Q: The target is an ABM domain-containing protein, with this sequence: MKFVQIIDFETERLDEMEQLLEGARQRMEGQEGGPTHRILLKDRDTPGRYLAVIEFESFEEAMRNNERPETSQMAEQLGALCTRAPRFVNCDLVDSRELK

The starting binder is a nanobody, numbered sequentially along its chain: EVQLVESGGGLVQPGGSLRLSCAASGRLSDFKMLAWYRQAPGKGRELVAGIIGDEMTKYADSVKGRFTISRDNAKNTLYLQMNSLRPEDTAVYYCAASRESLGYGYLSKEEAYDYWGQGTLVTVSS

Predicted structure:
């Protein structure tokens, strides 16, 4: 069963965060495991608030990703750009469909 | 006011086992992050094991494979099962809790936890 993290965060420095994420993606290119899909959402009603939806092939793959030293370093760098500590919701993917 | 109270510490021989319990006066299910920390004499306090929800766990390298963190929300209790104990596991063990789910990396950050117990002493000696 696929595993999804929803990350609720606030930042005034989204472009710096995206640069960090792109660097991490490039370093992981061609490697097995890690996030398989990401959706980044901006809250229309709360300035500076975003939601990232991060998909993994399984909870076990998410745990392997969590345990990489690079992940801890990246999380610290991203956290430094946030105006508060991010909040996480950990989910199992129940359904995902193309409706048109 | 929420209080955390540890129990189960004591004197044990190397290779032995202990189970620590941390009882919460409020609802344990209100805490999204829970952890066990320890402080050996003359050292700083360090993460032993942490848990987000029921299954997302993190262990210090020195205890992996020997210690297991778990929570029982019905009994309002956090547990630390300690097997194959070594003299270097001797420390005061503390229970810690946060109402926020702050992510895997925050399990090892003391400042992420708002509630702390008073500690229970574990001594591993021949």
């Amino acid at each position: 069963m696929k595993f999804v993290q929803i990350i609720d965060f606030e930042t005034e420095r989204l472009d710096e965060m995206e640069q960090l994420l792109e660097g991490a993606r490039q370093r992981m290119e061609g490697q097995e495991g890690g996030p398989t899909h990401r959706i980044l959402l901006k809250d229309r009603d709360t300035p500076g608030r975003y939601l990232a939806v991060i998909e993994f092939e399984s909870f076990e793959e998410a745990m392997r990703n969590n345990e990489r030293p690079e992940t801890s370093q990246m999380a610290e760098q991203l956290g430094a750009l946030c105006t508060r500590a991010p909040r996480f919701v950990n989910c199992d993917l129940v359904d995902s469909r193309e409706l048109k | 006011e929420v209080q955390l109270v540890e129990s189960g510490g004591g004197l044990v021989q190397p290779g032995g086992s202990l189970r620590l319990s941390c009882a919460a006066s409020g609802r344990l299910s209100d805490f999204k992050m829970l952890a066990w920390y320890r402080q050996a004499p003359g050292k700083g306090r360090e993460l032993v094991a942490g848990i987000i929800g029921d299954e997302m766990t993190k262990y210090a390298d020195s205890v992996k494979g020997r210690f297991t963190i778990s929570r029982d929300n019905a009994k309002n209790t956090l547990y630390l099962q300690m097997n194959s104990l070594r003299p270097e596991d001797t420390a005061v063990y503390y229970c810690a809790a946060s109402r926020e789910s702050l992510g895997y990396g925050y399990l090892s950050k003391e400042e992420a936890y708002d509630y702390w117990g008073q500690g229970t002493l574990v001594t591993v000696s021949s």

A: All structures and binding changes discussed here are computed predictions, unconfirmed by measurement.

Q: Would Leu102Ile, in the binder's CDR3 loop, help or hurt the interaction?

A: It is predicted to hurt. Leu102 rests against the target's Ala85, whereas isoleucine only grazes Ala85, Pro86 and Phe88. Isoleucine branches closer to the backbone, which may keep it from settling onto this surface. The starting design remains the running best.

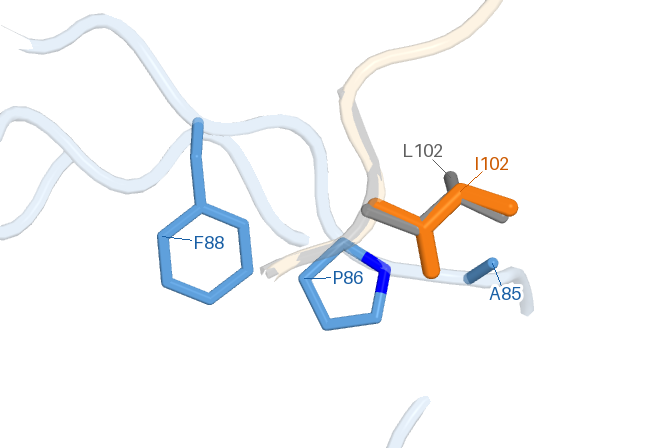
Binder mutation Leu102Ile, with the old side chain in gray, the new one in orange, and target residues Ala85, Pro86 and Phe88 in blue. Only one of the repeated predictions is pictured each time, with dashes for its possible hydrogen bonds; some don't hold up in repeat predictions, and the text doesn't count them.

Q: Could Glu100Trp, also in CDR3, cost the binder some of its grip?

A: Yes, the predicted grip loosens sharply. Glu100 lies against the target's Arg87 and forms a salt bridge with it. The tryptophan candidate cannot be placed reliably, but trading a complementary charge for a bulky neutral ring is a plausible cause.

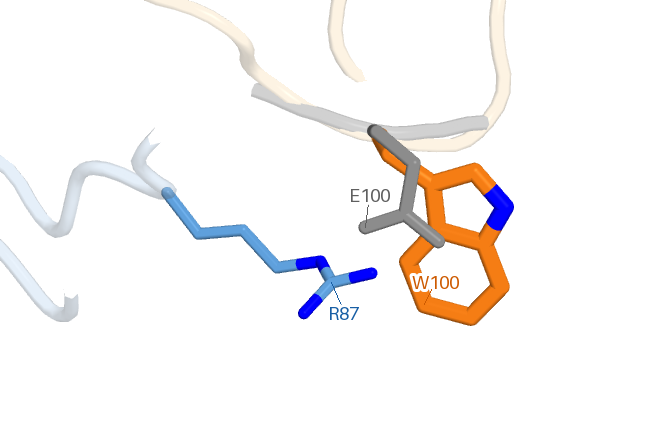
Glu100Trp laid onto the earlier design's pose, beside target Arg87.

Q: Would Met56Tyr in CDR2, together with Ser101Gly in CDR3, be a gain or a loss?

A: A large predicted loss. Met56 sits against the target's Phe59 and Met63, while Ser101 hydrogen-bonds to the backbone of target Phe88. No dependable binding arrangement emerges with both replaced, and this candidate alone cannot show which mutation is responsible.

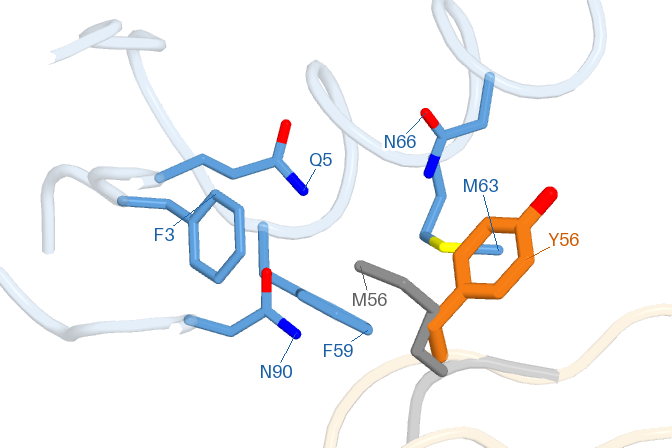
Met56Tyr laid onto the earlier design's pose, among target residues including Phe59 and Met63.

Q: Is Met56Tyr by itself good or bad for binding?

A: Very bad, by prediction. The binder again finds no clear position, so this mutation is enough for a large loss, and the effect of Ser101Gly stays unknown. Flexible methionine may mold to the target's helical Phe59 and Met63 better than a rigid ring does.

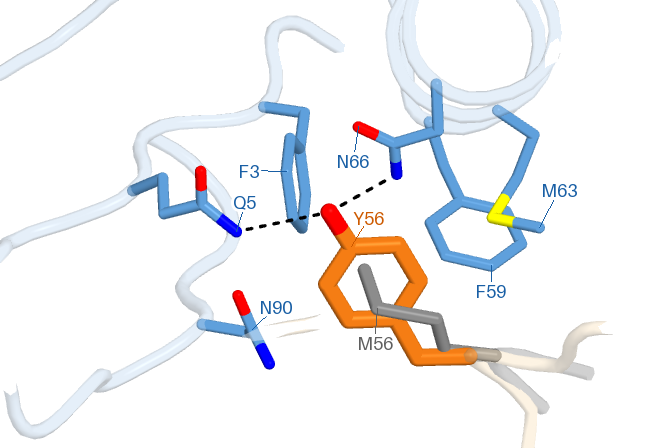
Met56Tyr with target Phe3, Gln5, Phe59, Met63, Asn66 and Asn90.

Q: Does Lys109Arg, in CDR3, reduce the binder's affinity?

A: No, predicted affinity stays about the same. Lysine and arginine both carry a positive charge, and each only brushes the target's Glu76, so the swap probably changes little that the target encounters. The running best keeps Lys109.

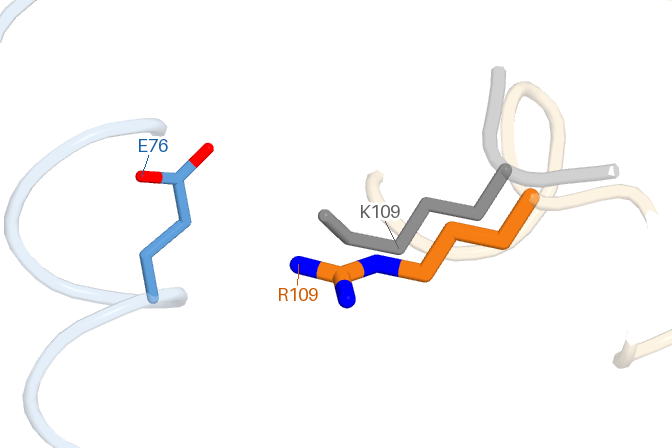
Lys109Arg near target Glu76.

Q: How would you label Met56His: gain, loss or neutral?

A: Loss, and a large one in the predictions. Histidine is shorter, stiffer and more polar than methionine, and probably a poorer partner for the target's hydrophobic Phe59 and Met63. That is an inference, since the new complex is too uncertain to show histidine's contacts.

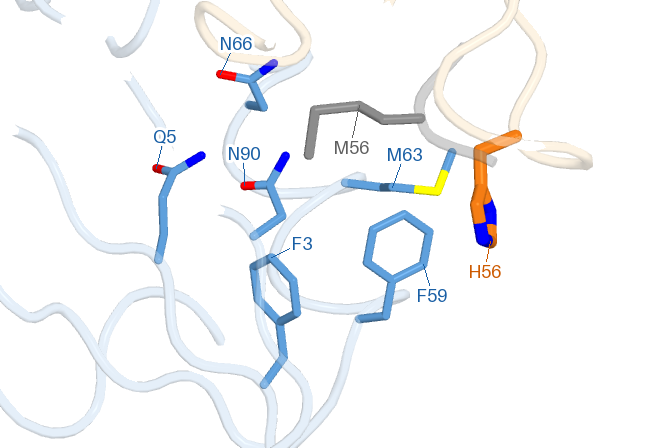
Met56His among target residues including Phe59 and Met63.

Q: Would Met56Lys help or hurt?

A: It is expected to hurt badly, and no trustworthy placement is found. Lysine is long and flexible like methionine, but it would bring a charge to the spot where Met56 meets the target's Phe59 and Met63. Flexibility apparently needs to come with nonpolar character here.

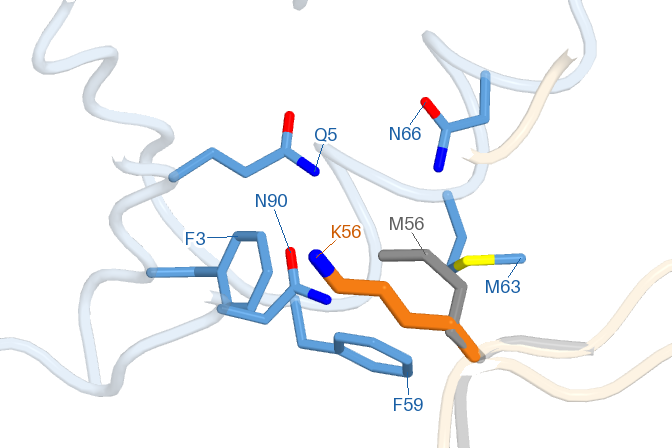
Met56Lys laid onto the earlier design's pose, near target Phe59, Met63 and Asn66.

Q: Could Tyr104Gly, in CDR3, loosen the binder's hold?

A: Yes, the modelled hold is far weaker. Tyr104 leans on the target's Met63 and Asn66, and with glycine the binding geometry is unresolved. Removing the side chain gives up that packing and may also make the loop floppier.

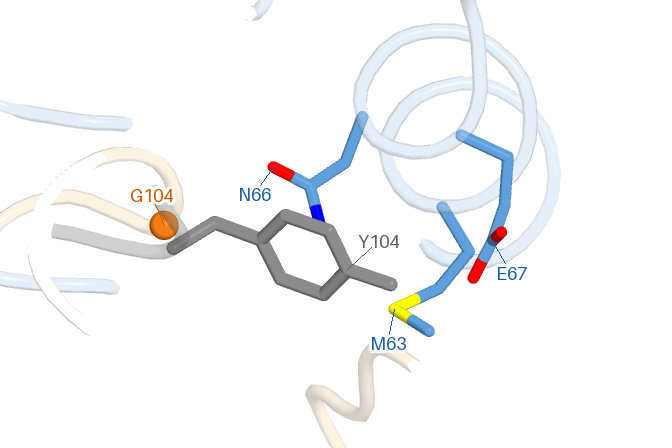
Tyr104Gly with target Met63, Asn66 and Glu67.

Q: Would Tyr106Val, in the same loop, be a gain or a loss?

A: A large computed loss. Tyr106 covers the target's Ala85, while the valine candidate has no reliable fit. A short, branched side chain may lack the reach and breadth of a ring. The starting design is still the running best.

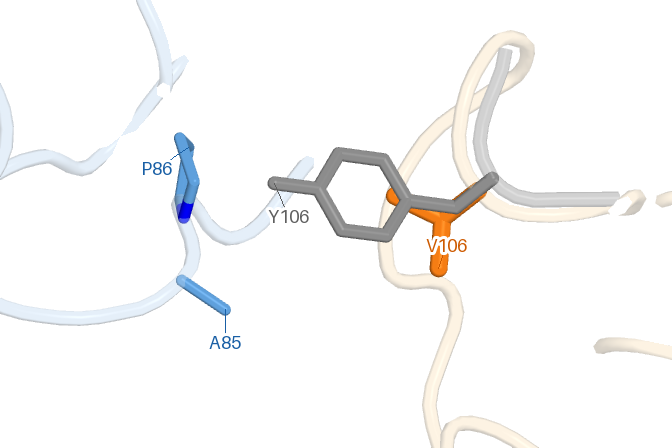
Tyr106Val with target Ala85 and Pro86.

Q: Good or bad for binding: Leu102Tyr?

A: Good, the prediction says. Tyrosine keeps leucine's contact with the target's Ala85 and also reaches Arg87. Aromatic rings often lie well against arginine, which may explain the gain. The binder's Ser101 loses a hydrogen bond to the backbone of target Phe88, although their backbone-to-backbone bond survives. Leu102Tyr is carried forward in the new running best.

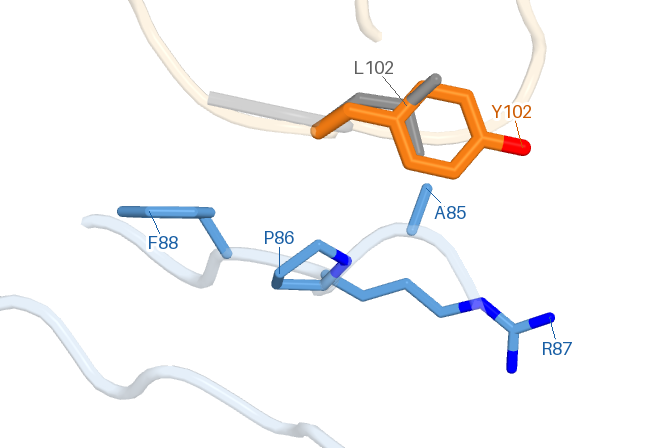
Leu102Tyr with target Ala85, Pro86, Arg87 and Phe88.

Q: Does Ile52Asn in CDR2, combined with Gly103Ser in CDR3, reduce affinity?

A: Yes, predicted affinity falls steeply. Ile52 only skims the target's Asn90, as Gly103 does its Phe88, and the mutated binder cannot be positioned with confidence. Such light contacts do not explain the drop. Either mutation might disturb a loop's shape, but their effects cannot be separated, and neither is kept.

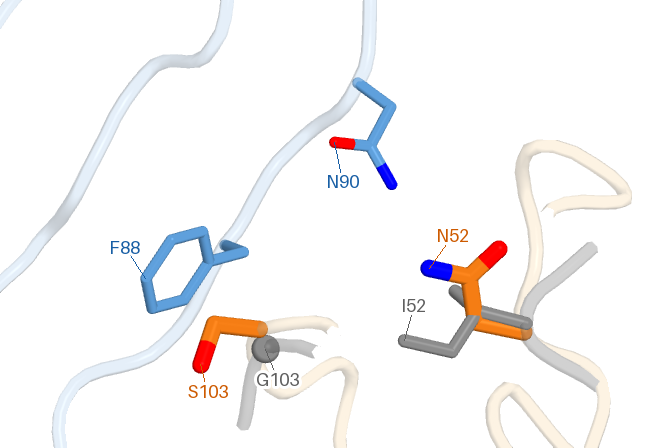
Ile52Asn and Gly103Ser laid onto the earlier design's pose, with target Phe88 and Asn90.

Q: Gain, loss or neutral: Gly105Tyr with Tyr106Trp, both in CDR3?

A: A predicted gain. Gly105 has no steady contact, whereas Tyr105 lies against the target's Ser72, Ala75 and Glu76. In the running best, Tyr106 meets target Ala85 and Pro86, and tryptophan retains the Ala85 contact. The added surface at 105 is a plausible contributor, but neither mutation can be credited alone. Both join Tyr102 in the running best.

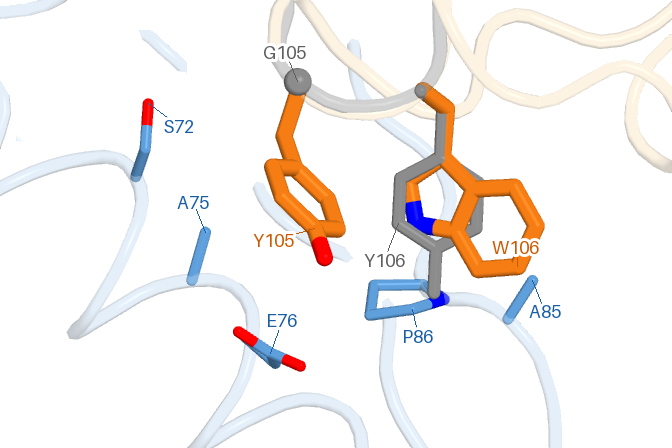
Gly105Tyr and Tyr106Trp with target Ser72, Ala75, Glu76, Ala85 and Pro86.

Q: Would Tyr104Phe help or hurt the interaction?

A: It is predicted to hurt greatly. Phenylalanine still sits against the target's Met63 and Asn66, just as tyrosine does, so the contacts do not account for the loss. Together with the glycine result, this suggests that the whole tyrosine matters, including its hydroxyl, though no hydrogen-bond partner is evident. Tyr104 stays.

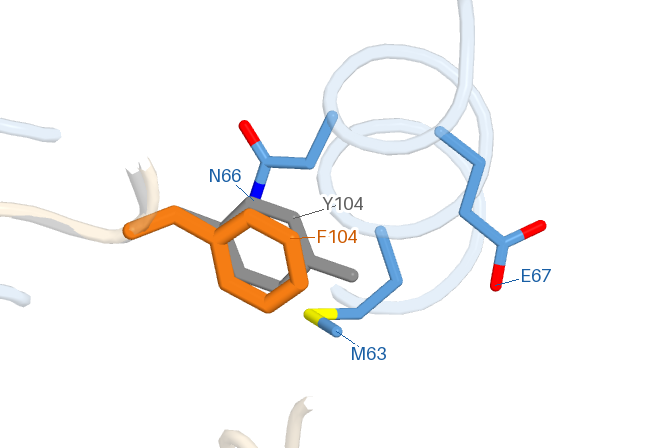
Tyr104Phe with target Met63, Asn66 and Glu67.

Q: Could Ser101Asn cost the binder some grip?

A: No, the computed grip tightens. Asparagine preserves serine's backbone-to-backbone hydrogen bond with the target's Phe88, adds a further bond to that backbone, and nestles against the residue. Its longer, amide-bearing side chain seems well suited to the exposed backbone of this strand. Ser101Asn enters the running best.

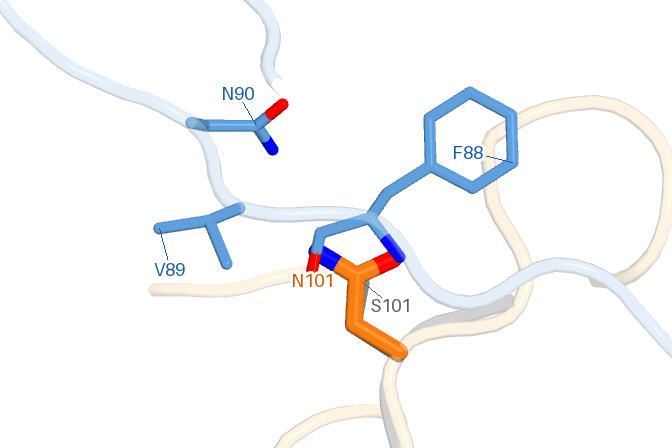
Ser101Asn with target Phe88, Val89 and Asn90.

Q: On this running best, would Met56Tyr be a gain or a loss?

A: A predicted loss. This time the tyrosine can be placed: it keeps methionine's contacts with the target's Phe59 and Met63 and adds hydrogen bonds to Gln5 and Asn66. The contacts alone do not explain the decline. Perhaps accommodating the ring and stripping water from its hydroxyl cost more than those bonds return. Met56 is retained.

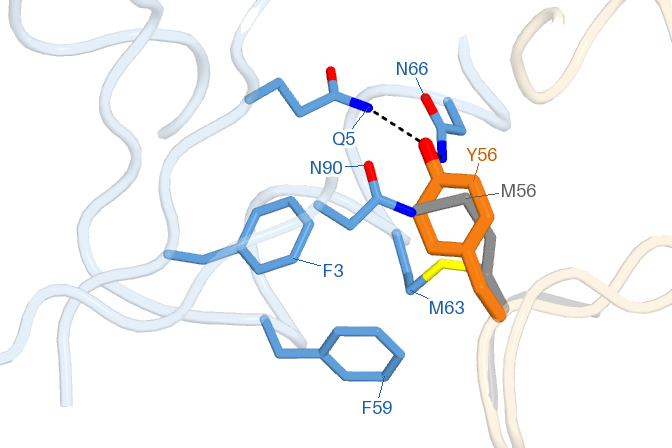
Met56Tyr among target residues including Gln5, Phe59, Met63 and Asn66.

Q: Is Tyr102Phe good or bad for binding?

A: Neither, as predicted binding is about the same. Both rings rest on the target's Ala85 and Arg87, which suggests that the advantage over leucine comes from the ring and owes little to the hydroxyl. The same swap is costly at binder position 104, so each tyrosine has to be judged in its own setting. The running best keeps Tyr102.

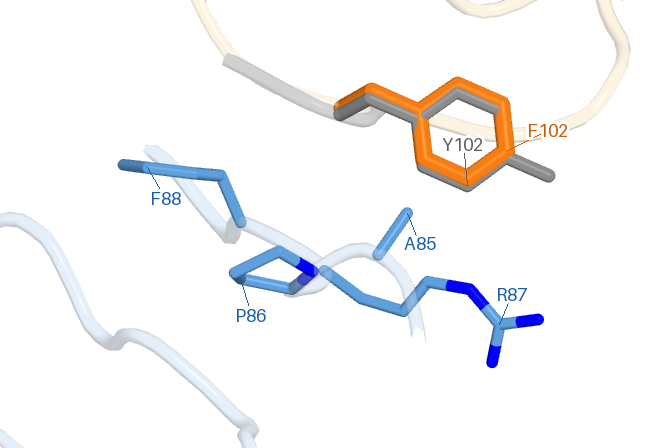
Tyr102Phe with target Ala85, Pro86, Arg87 and Phe88.

Q: Which candidate is the best overall?

A: The one carrying Ser101Asn, Leu102Tyr, Gly105Tyr and Tyr106Trp, all in CDR3. It is predicted to bind far better than the start, and its interface is modelled with confidence. Its sequence is: EVQLVESGGGLVQPGGSLRLSCAASGRLSDFKMLAWYRQAPGKGRELVAGIIGDEMTKYADSVKGRFTISRDNAKNTLYLQMNSLRPEDTAVYYCAASRENYGYYWLSKEEAYDYWGQGTLVTVSS

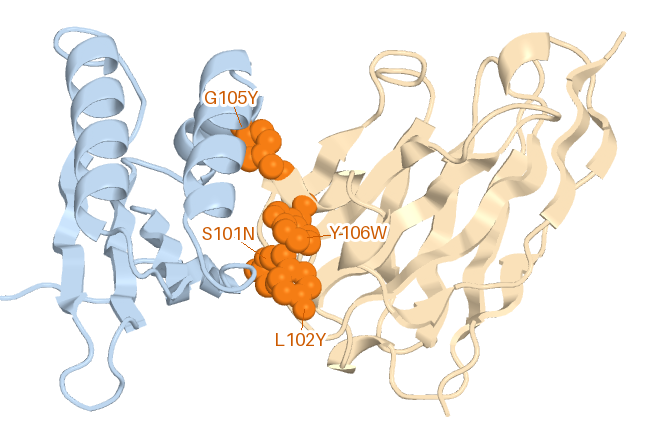
The whole final complex, with the target in pale blue, the binder in pale orange, and side chains that differ from the start as orange spheres.

Q: What does this target want from a binder?

A: The predictions favor a binder that engages both the target's stretch from Ala85 to Phe88 and its helical surface. Along that stretch, they favor binder Glu100 against Arg87, although the starting salt bridge is not evident in the final complex, and Asn101 hydrogen-bonded to the backbone of Phe88. They also favor tyrosine or phenylalanine at binder position 102, spanning target Ala85 and Arg87, and a large aromatic residue at 106 over Ala85.

On the helical surface, the binder's Glu55 touches target Phe59, though no candidate probes it. The predictions favor flexible, nonpolar Met56 against target Phe59 and Met63, and Tyr104, hydroxyl included, against Met63 and Asn66. Binder Tyr105 extends the interface to target Ser72 and Ala75, with a benefit seen only in combination with Trp106.

They disfavor tyrosine, histidine or lysine at binder position 56, tryptophan at 100, isoleucine at 102, glycine or phenylalanine at 104, valine at 106, and Ile52Asn paired with Gly103Ser. Overall, they favor broadening CDR3's aromatic contact and reinforcing its hydrogen bonding to the target's strand, while leaving Met56, Glu100 and Tyr104 in place.